User: What surface of the target does this minibinder cover? The target is a metallopeptidase from the PVC group of bacteria, possibly just one domain of it.

Target sequence: MKAALLLSVLLWSAAPAPYPPTSRYERRHIEGWTVLVNRELLDEHAALAERVLRHLQNHLYRITFVVPAPALERLRQVPIWVEYKNRPEQHPCMCYHPSAAWLRANGFNPEKAGSVELAGAENFLKWTHDQPWMVFHELAHAYHHQVLGHGHPVIRRAYEQAKAGGAYDKVLHINGSTRQHYAMNNDKEYFAETAEAFFGTNDFYPFTRAELKQHDPEAYRMHERLWTEPFTPSRGAPADGATPSR

Starting binder: MDIKYFFDKFGEEFRTEFTGIVEIMYTKPYDEAEEKAGEFVKEASKKYGFSFKESLALMMILMEILEEIKAAQ

Advisor: The binder's third and fourth helices cover a patch around the target's W102, including S99, A101 and R104, and extend to H150, R156 and K188. Its N-terminus reaches the target's K163 and N185. The structures are computed, and every change in binding described here is a prediction rather than a measurement.

User: Substitutions are always in the binder, and the baseline is the best design so far. What does M60E do?

Advisor: It ranks worse, so the baseline stays. M60, in the binder's fourth helix, rests against the target's K188. Glutamate might seem a natural partner for lysine, but this candidate has no reliable predicted placement, so contacts cannot explain the result.

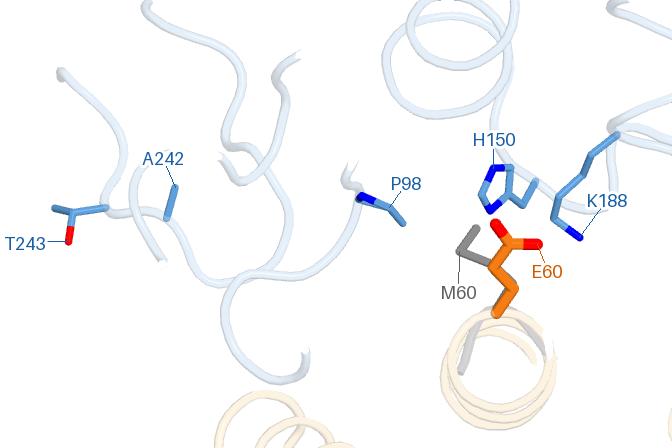
M60E near the target's P98, H150 and K188, with the old side chain gray, the new one orange and target residues blue. These views use one predicted model apiece and draw its polar contacts as dashes; the discussion ignores those that don't recur across predictions.

User: How about E67M, further along that helix?

Advisor: The modelled interaction gets weaker, and E67 stays. The glutamate has no consistent partner on the target, whereas methionine leans on the target's H150. An added contact need not be a gain, and this one does not account for the decline.

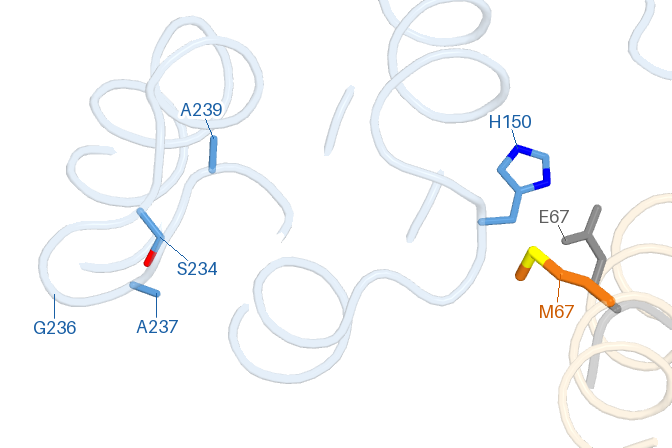
E67M beside the target's H150.

User: And M59E?

Advisor: It is predicted to destabilize the complex greatly and is dropped. M59, also in the fourth helix, lies against the target's S99 and W102, while the variant finds no dependable pose. Methionine suits the greasy ring of tryptophan, and burying a charge there probably costs too much lost hydration.

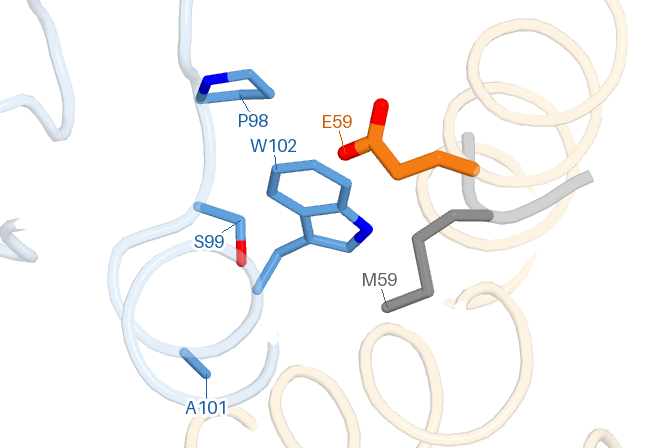
M59E with the target's P98, S99, A101 and W102.

User: What happens with Y30F, in the third helix?

Advisor: The ranking is essentially unchanged, and the baseline keeps Y30. Neither ring makes lasting contact with the target, which fits the hydroxyl mattering little.

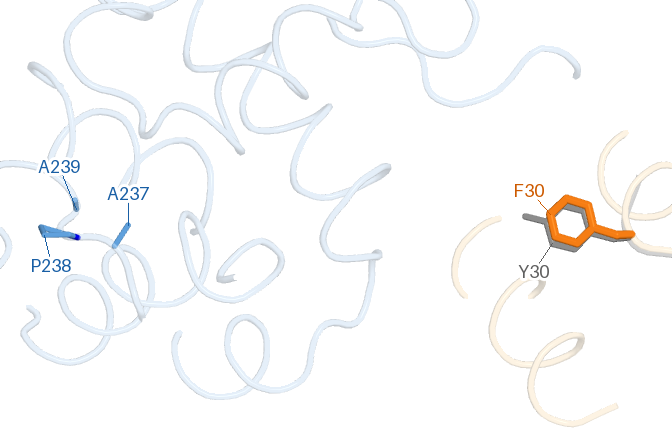
Y30F near the target's A237, P238 and A239.

User: What about L56I, in the fourth helix?

Advisor: This candidate ranks worse and is set aside. Both side chains touch the target's W102, so the contacts offer no clear cause. Isoleucine branches next to the backbone, which may suit the helix or the available space less well.

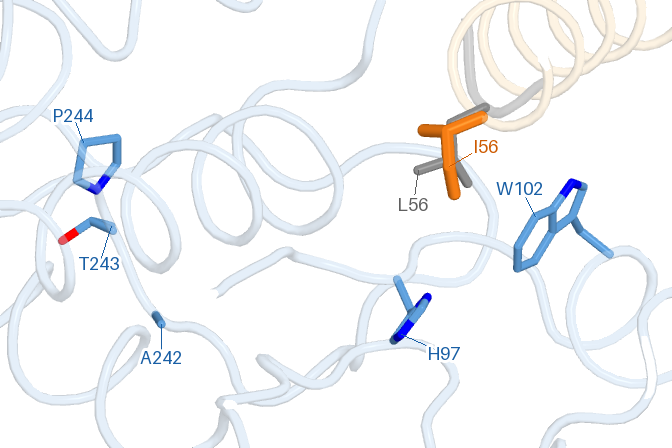
L56I beside the target's H97 and W102.

User: How does E64F fare?

Advisor: The modelled interaction gets much weaker, so E64 remains. From the fourth helix, that glutamate lies against the target's H150 and forms salt bridges with R156 and K188. Phenylalanine cannot pair with those positive charges, a likely reason the variant's position on the target becomes uncertain.

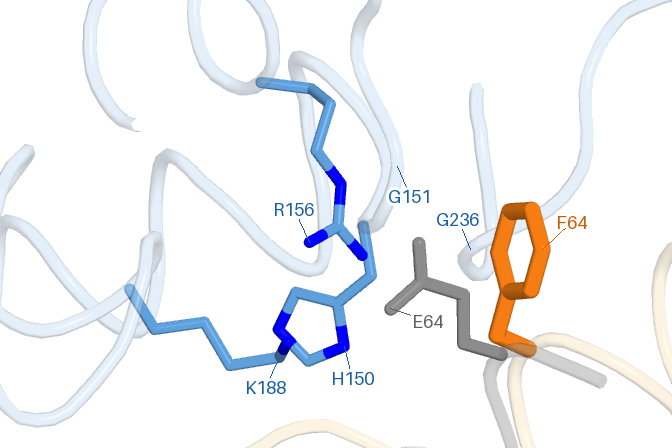
E64F among the target's H150, R156 and K188.

User: And E34R, in the third helix?

Advisor: It ranks far worse and is not kept. The binder's E34 hydrogen-bonds to the target's S99 and rests on A101, whereas the arginine variant has no trustworthy pose. Arginine is longer, lacks the carboxylate that can accept that bond, and may bring positive charge too near the target's R104.

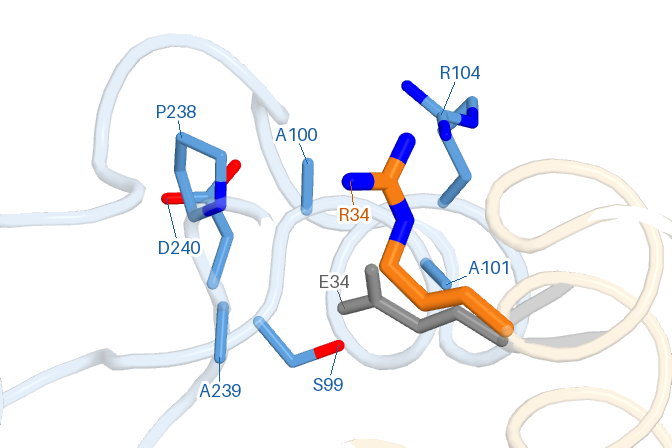
E34R, laid onto the earlier design's pose, with the target's S99, A101 and R104.

User: What does R15K do, in the second helix?

Advisor: It ranks better and becomes the baseline. Neither the arginine nor the lysine holds a steady contact with the target, and the charge is the same. The contacts leave this gain unexplained.

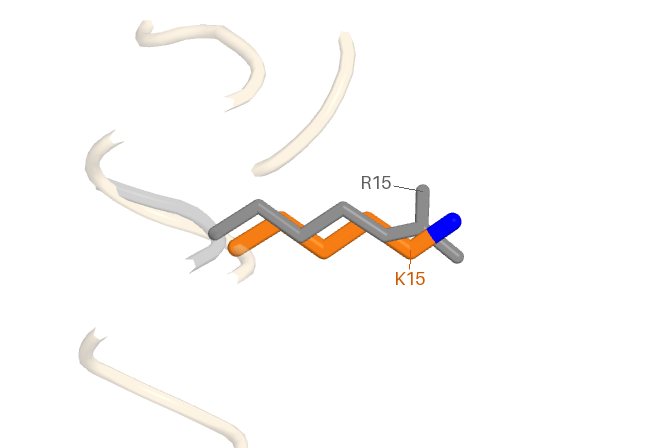
R15K, with no target residue close enough to be drawn.

User: With K15 in place, how does M60E come out?

Advisor: It ranks far worse, and M60 stays. In this baseline the methionine lies against the target's P98 as well as K188. With glutamate the prediction again fails to settle on a pose, so this version of the binder seems not to accommodate the swap.

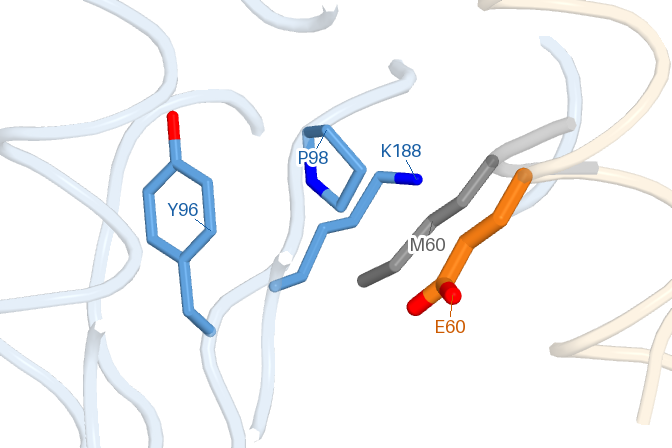
M60E with the target's Y96, P98 and K188.

User: What about M63N and E64K together?

Advisor: The pair is predicted to destabilize the complex severely, and both are discarded. The binder's M63 covers the target's P98 and S99. E64 pairs with R156 and K188, touches H150 and hydrogen-bonds to the G151 backbone, though it sits near the like-charged D187.

The variant cannot be placed with confidence. Asparagine offers less nonpolar surface, and lysine would face positive charges. Damage at position 64 would agree with E64F, but the two effects cannot be separated here.

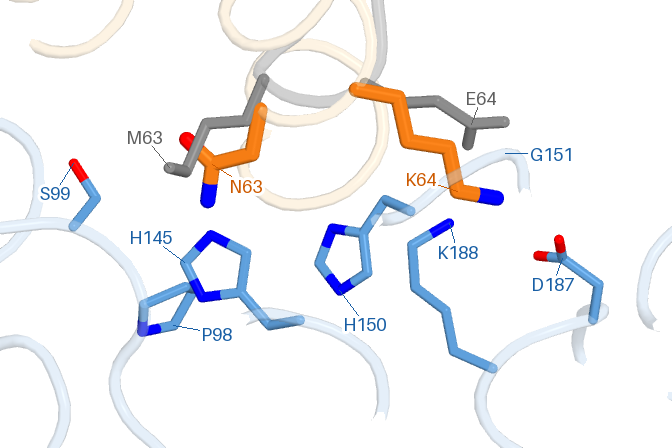
M63N and E64K, laid onto the earlier design's pose, near the target's P98, S99, H150 and K188.

User: How does L56H do?

Advisor: The modelled interaction gets stronger, and this candidate is the new baseline. Leucine touches only the target's W102. Histidine keeps that contact, reaches C95, and hydrogen-bonds to the Y96 backbone and to H97 in the target's strand. Its flat ring can both pack and make polar bonds, which plausibly gives it the edge over leucine and isoleucine.

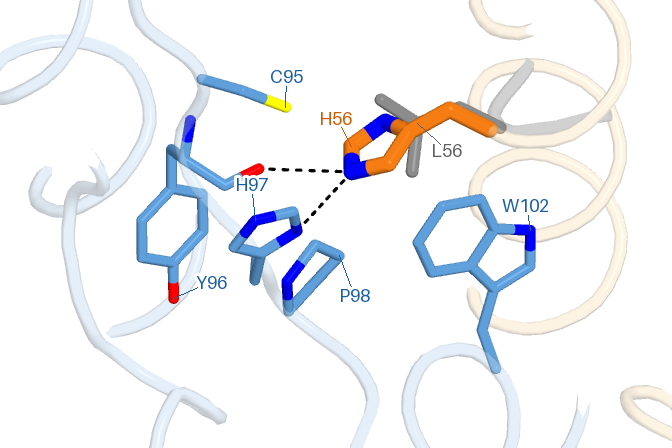
L56H with the target's C95, Y96, H97 and W102.

User: And M60E on the baseline that carries H56?

Advisor: Here it ranks better and is carried forward. The glutamate lies against the target's P98 and K188, just as methionine does. Its charge may complement the lysine, although no salt bridge appears.

H56 is the only difference from the previous M60E candidate and sits one helical turn away. Perhaps its hydrogen bonds anchor the helix enough for glutamate to be useful. A substitution's effect can reverse when a neighbor changes.

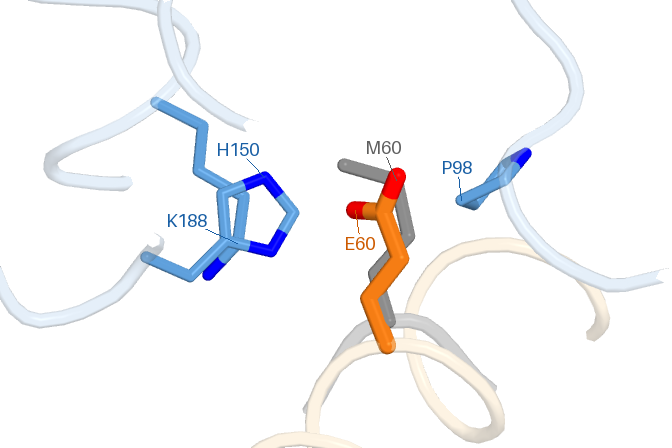
M60E beside the target's P98, H150 and K188.

User: What does E60L do from there?

Advisor: It is predicted to destabilize the complex, so E60 stays. Leucine still touches the target's P98 and K188, but other contacts disappear: the binder's K42 loses its hydrogen bond to the A105 backbone, H56 loses its bond to H97, and E64 leaves H150. This suggests that position 60 influences how the surrounding interface seats.

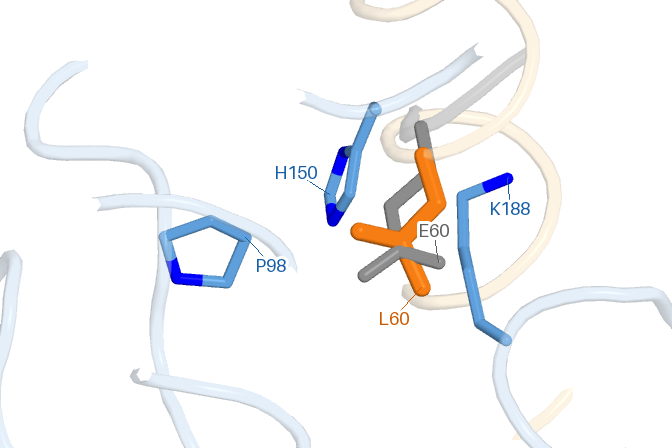
E60L with the target's P98, H150 and K188.

User: What about D2T with G38A?

Advisor: Together they rank better, and both join the baseline. In the binder's N-terminal loop, D2 by now only grazes the target's K163 and N185, while threonine settles against N186. In the third helix, G38 hardly reaches the target's A101 and A105, while alanine's methyl group meets A101. The binder's F52 also gains contact with Q90.

Alanine generally favors a helix more than glycine does, which may help too. Neither substitution appears alone, so the credit cannot be assigned.

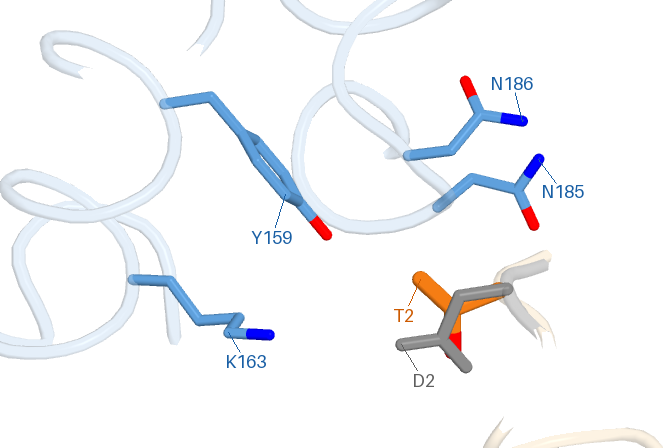
D2T near the target's K163, N185 and N186.

User: And F52Y with E60M, both in the fourth helix?

Advisor: The modelled interaction gets far weaker, and the baseline stands. The binder's F52 nestles among the target's Q90, H91, P92, C95, W102 and F108. Tyrosine loses P92 and C95, while methionine at 60 keeps P98 but loses K188.

The whole binder shifts. M1 loses its backbone hydrogen bond to the target's N186, T2 leaves that residue, and S55 loses its backbone bond to W102. The added hydroxyl may crowd a snug pocket, but reverting position 60 also undoes an earlier gain, so tyrosine cannot be singled out.

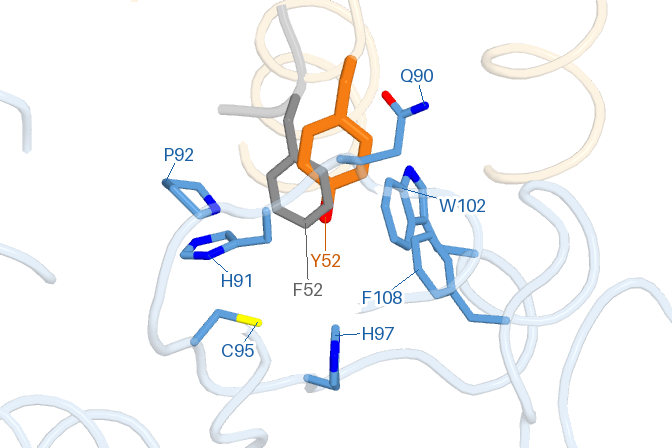
F52Y among the target's Q90, H91, P92, C95, W102 and F108.

User: Which design is best overall?

Advisor: The one carrying D2T, R15K, G38A, L56H and M60E. It ranks far better than the start and has a confidently predicted interface.

Final binder: MTIKYFFDKFGEEFKTEFTGIVEIMYTKPYDEAEEKAAEFVKEASKKYGFSFKESHALMEILMEILEEIKAAQ

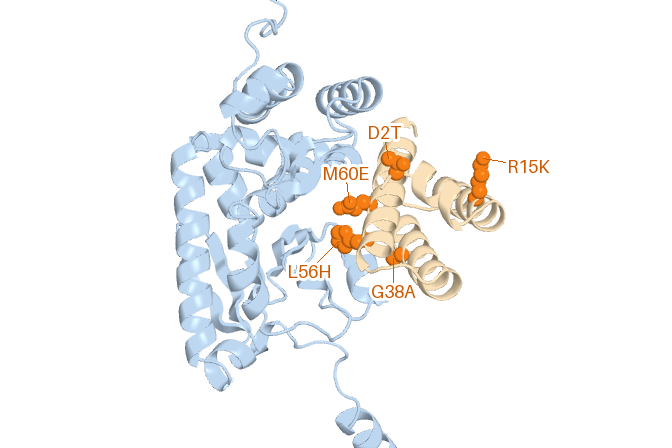
The final complex, with the target pale blue, the binder pale orange and side chains that differ from the start as orange spheres.

User: So what does this target want from a binder?

Advisor: The predictions favor close packing around the target's W102, with binder F52 in the neighboring pocket, M59 against the tryptophan and M63 over P98 and S99. At 56 they favor histidine, which packs there while hydrogen-bonding to the target's strand.

They favor acidic side chains on either side: E34 at the target's S99, and E64 at R156 and K188. Binder E35 and E68 also pair with R104 and R156, though neither is varied. Glutamate at 60 is favored only with H56 present. T2 and A38 are favored as a pair, and K15 for reasons the contacts do not show.

The predictions argue against glutamate at 59, isoleucine at 56, arginine at 34, phenylalanine at 64, methionine at 67 and, once H56 is present, leucine at 60. They also disfavor M63N with E64K and F52Y with E60M, each judged only as a pair.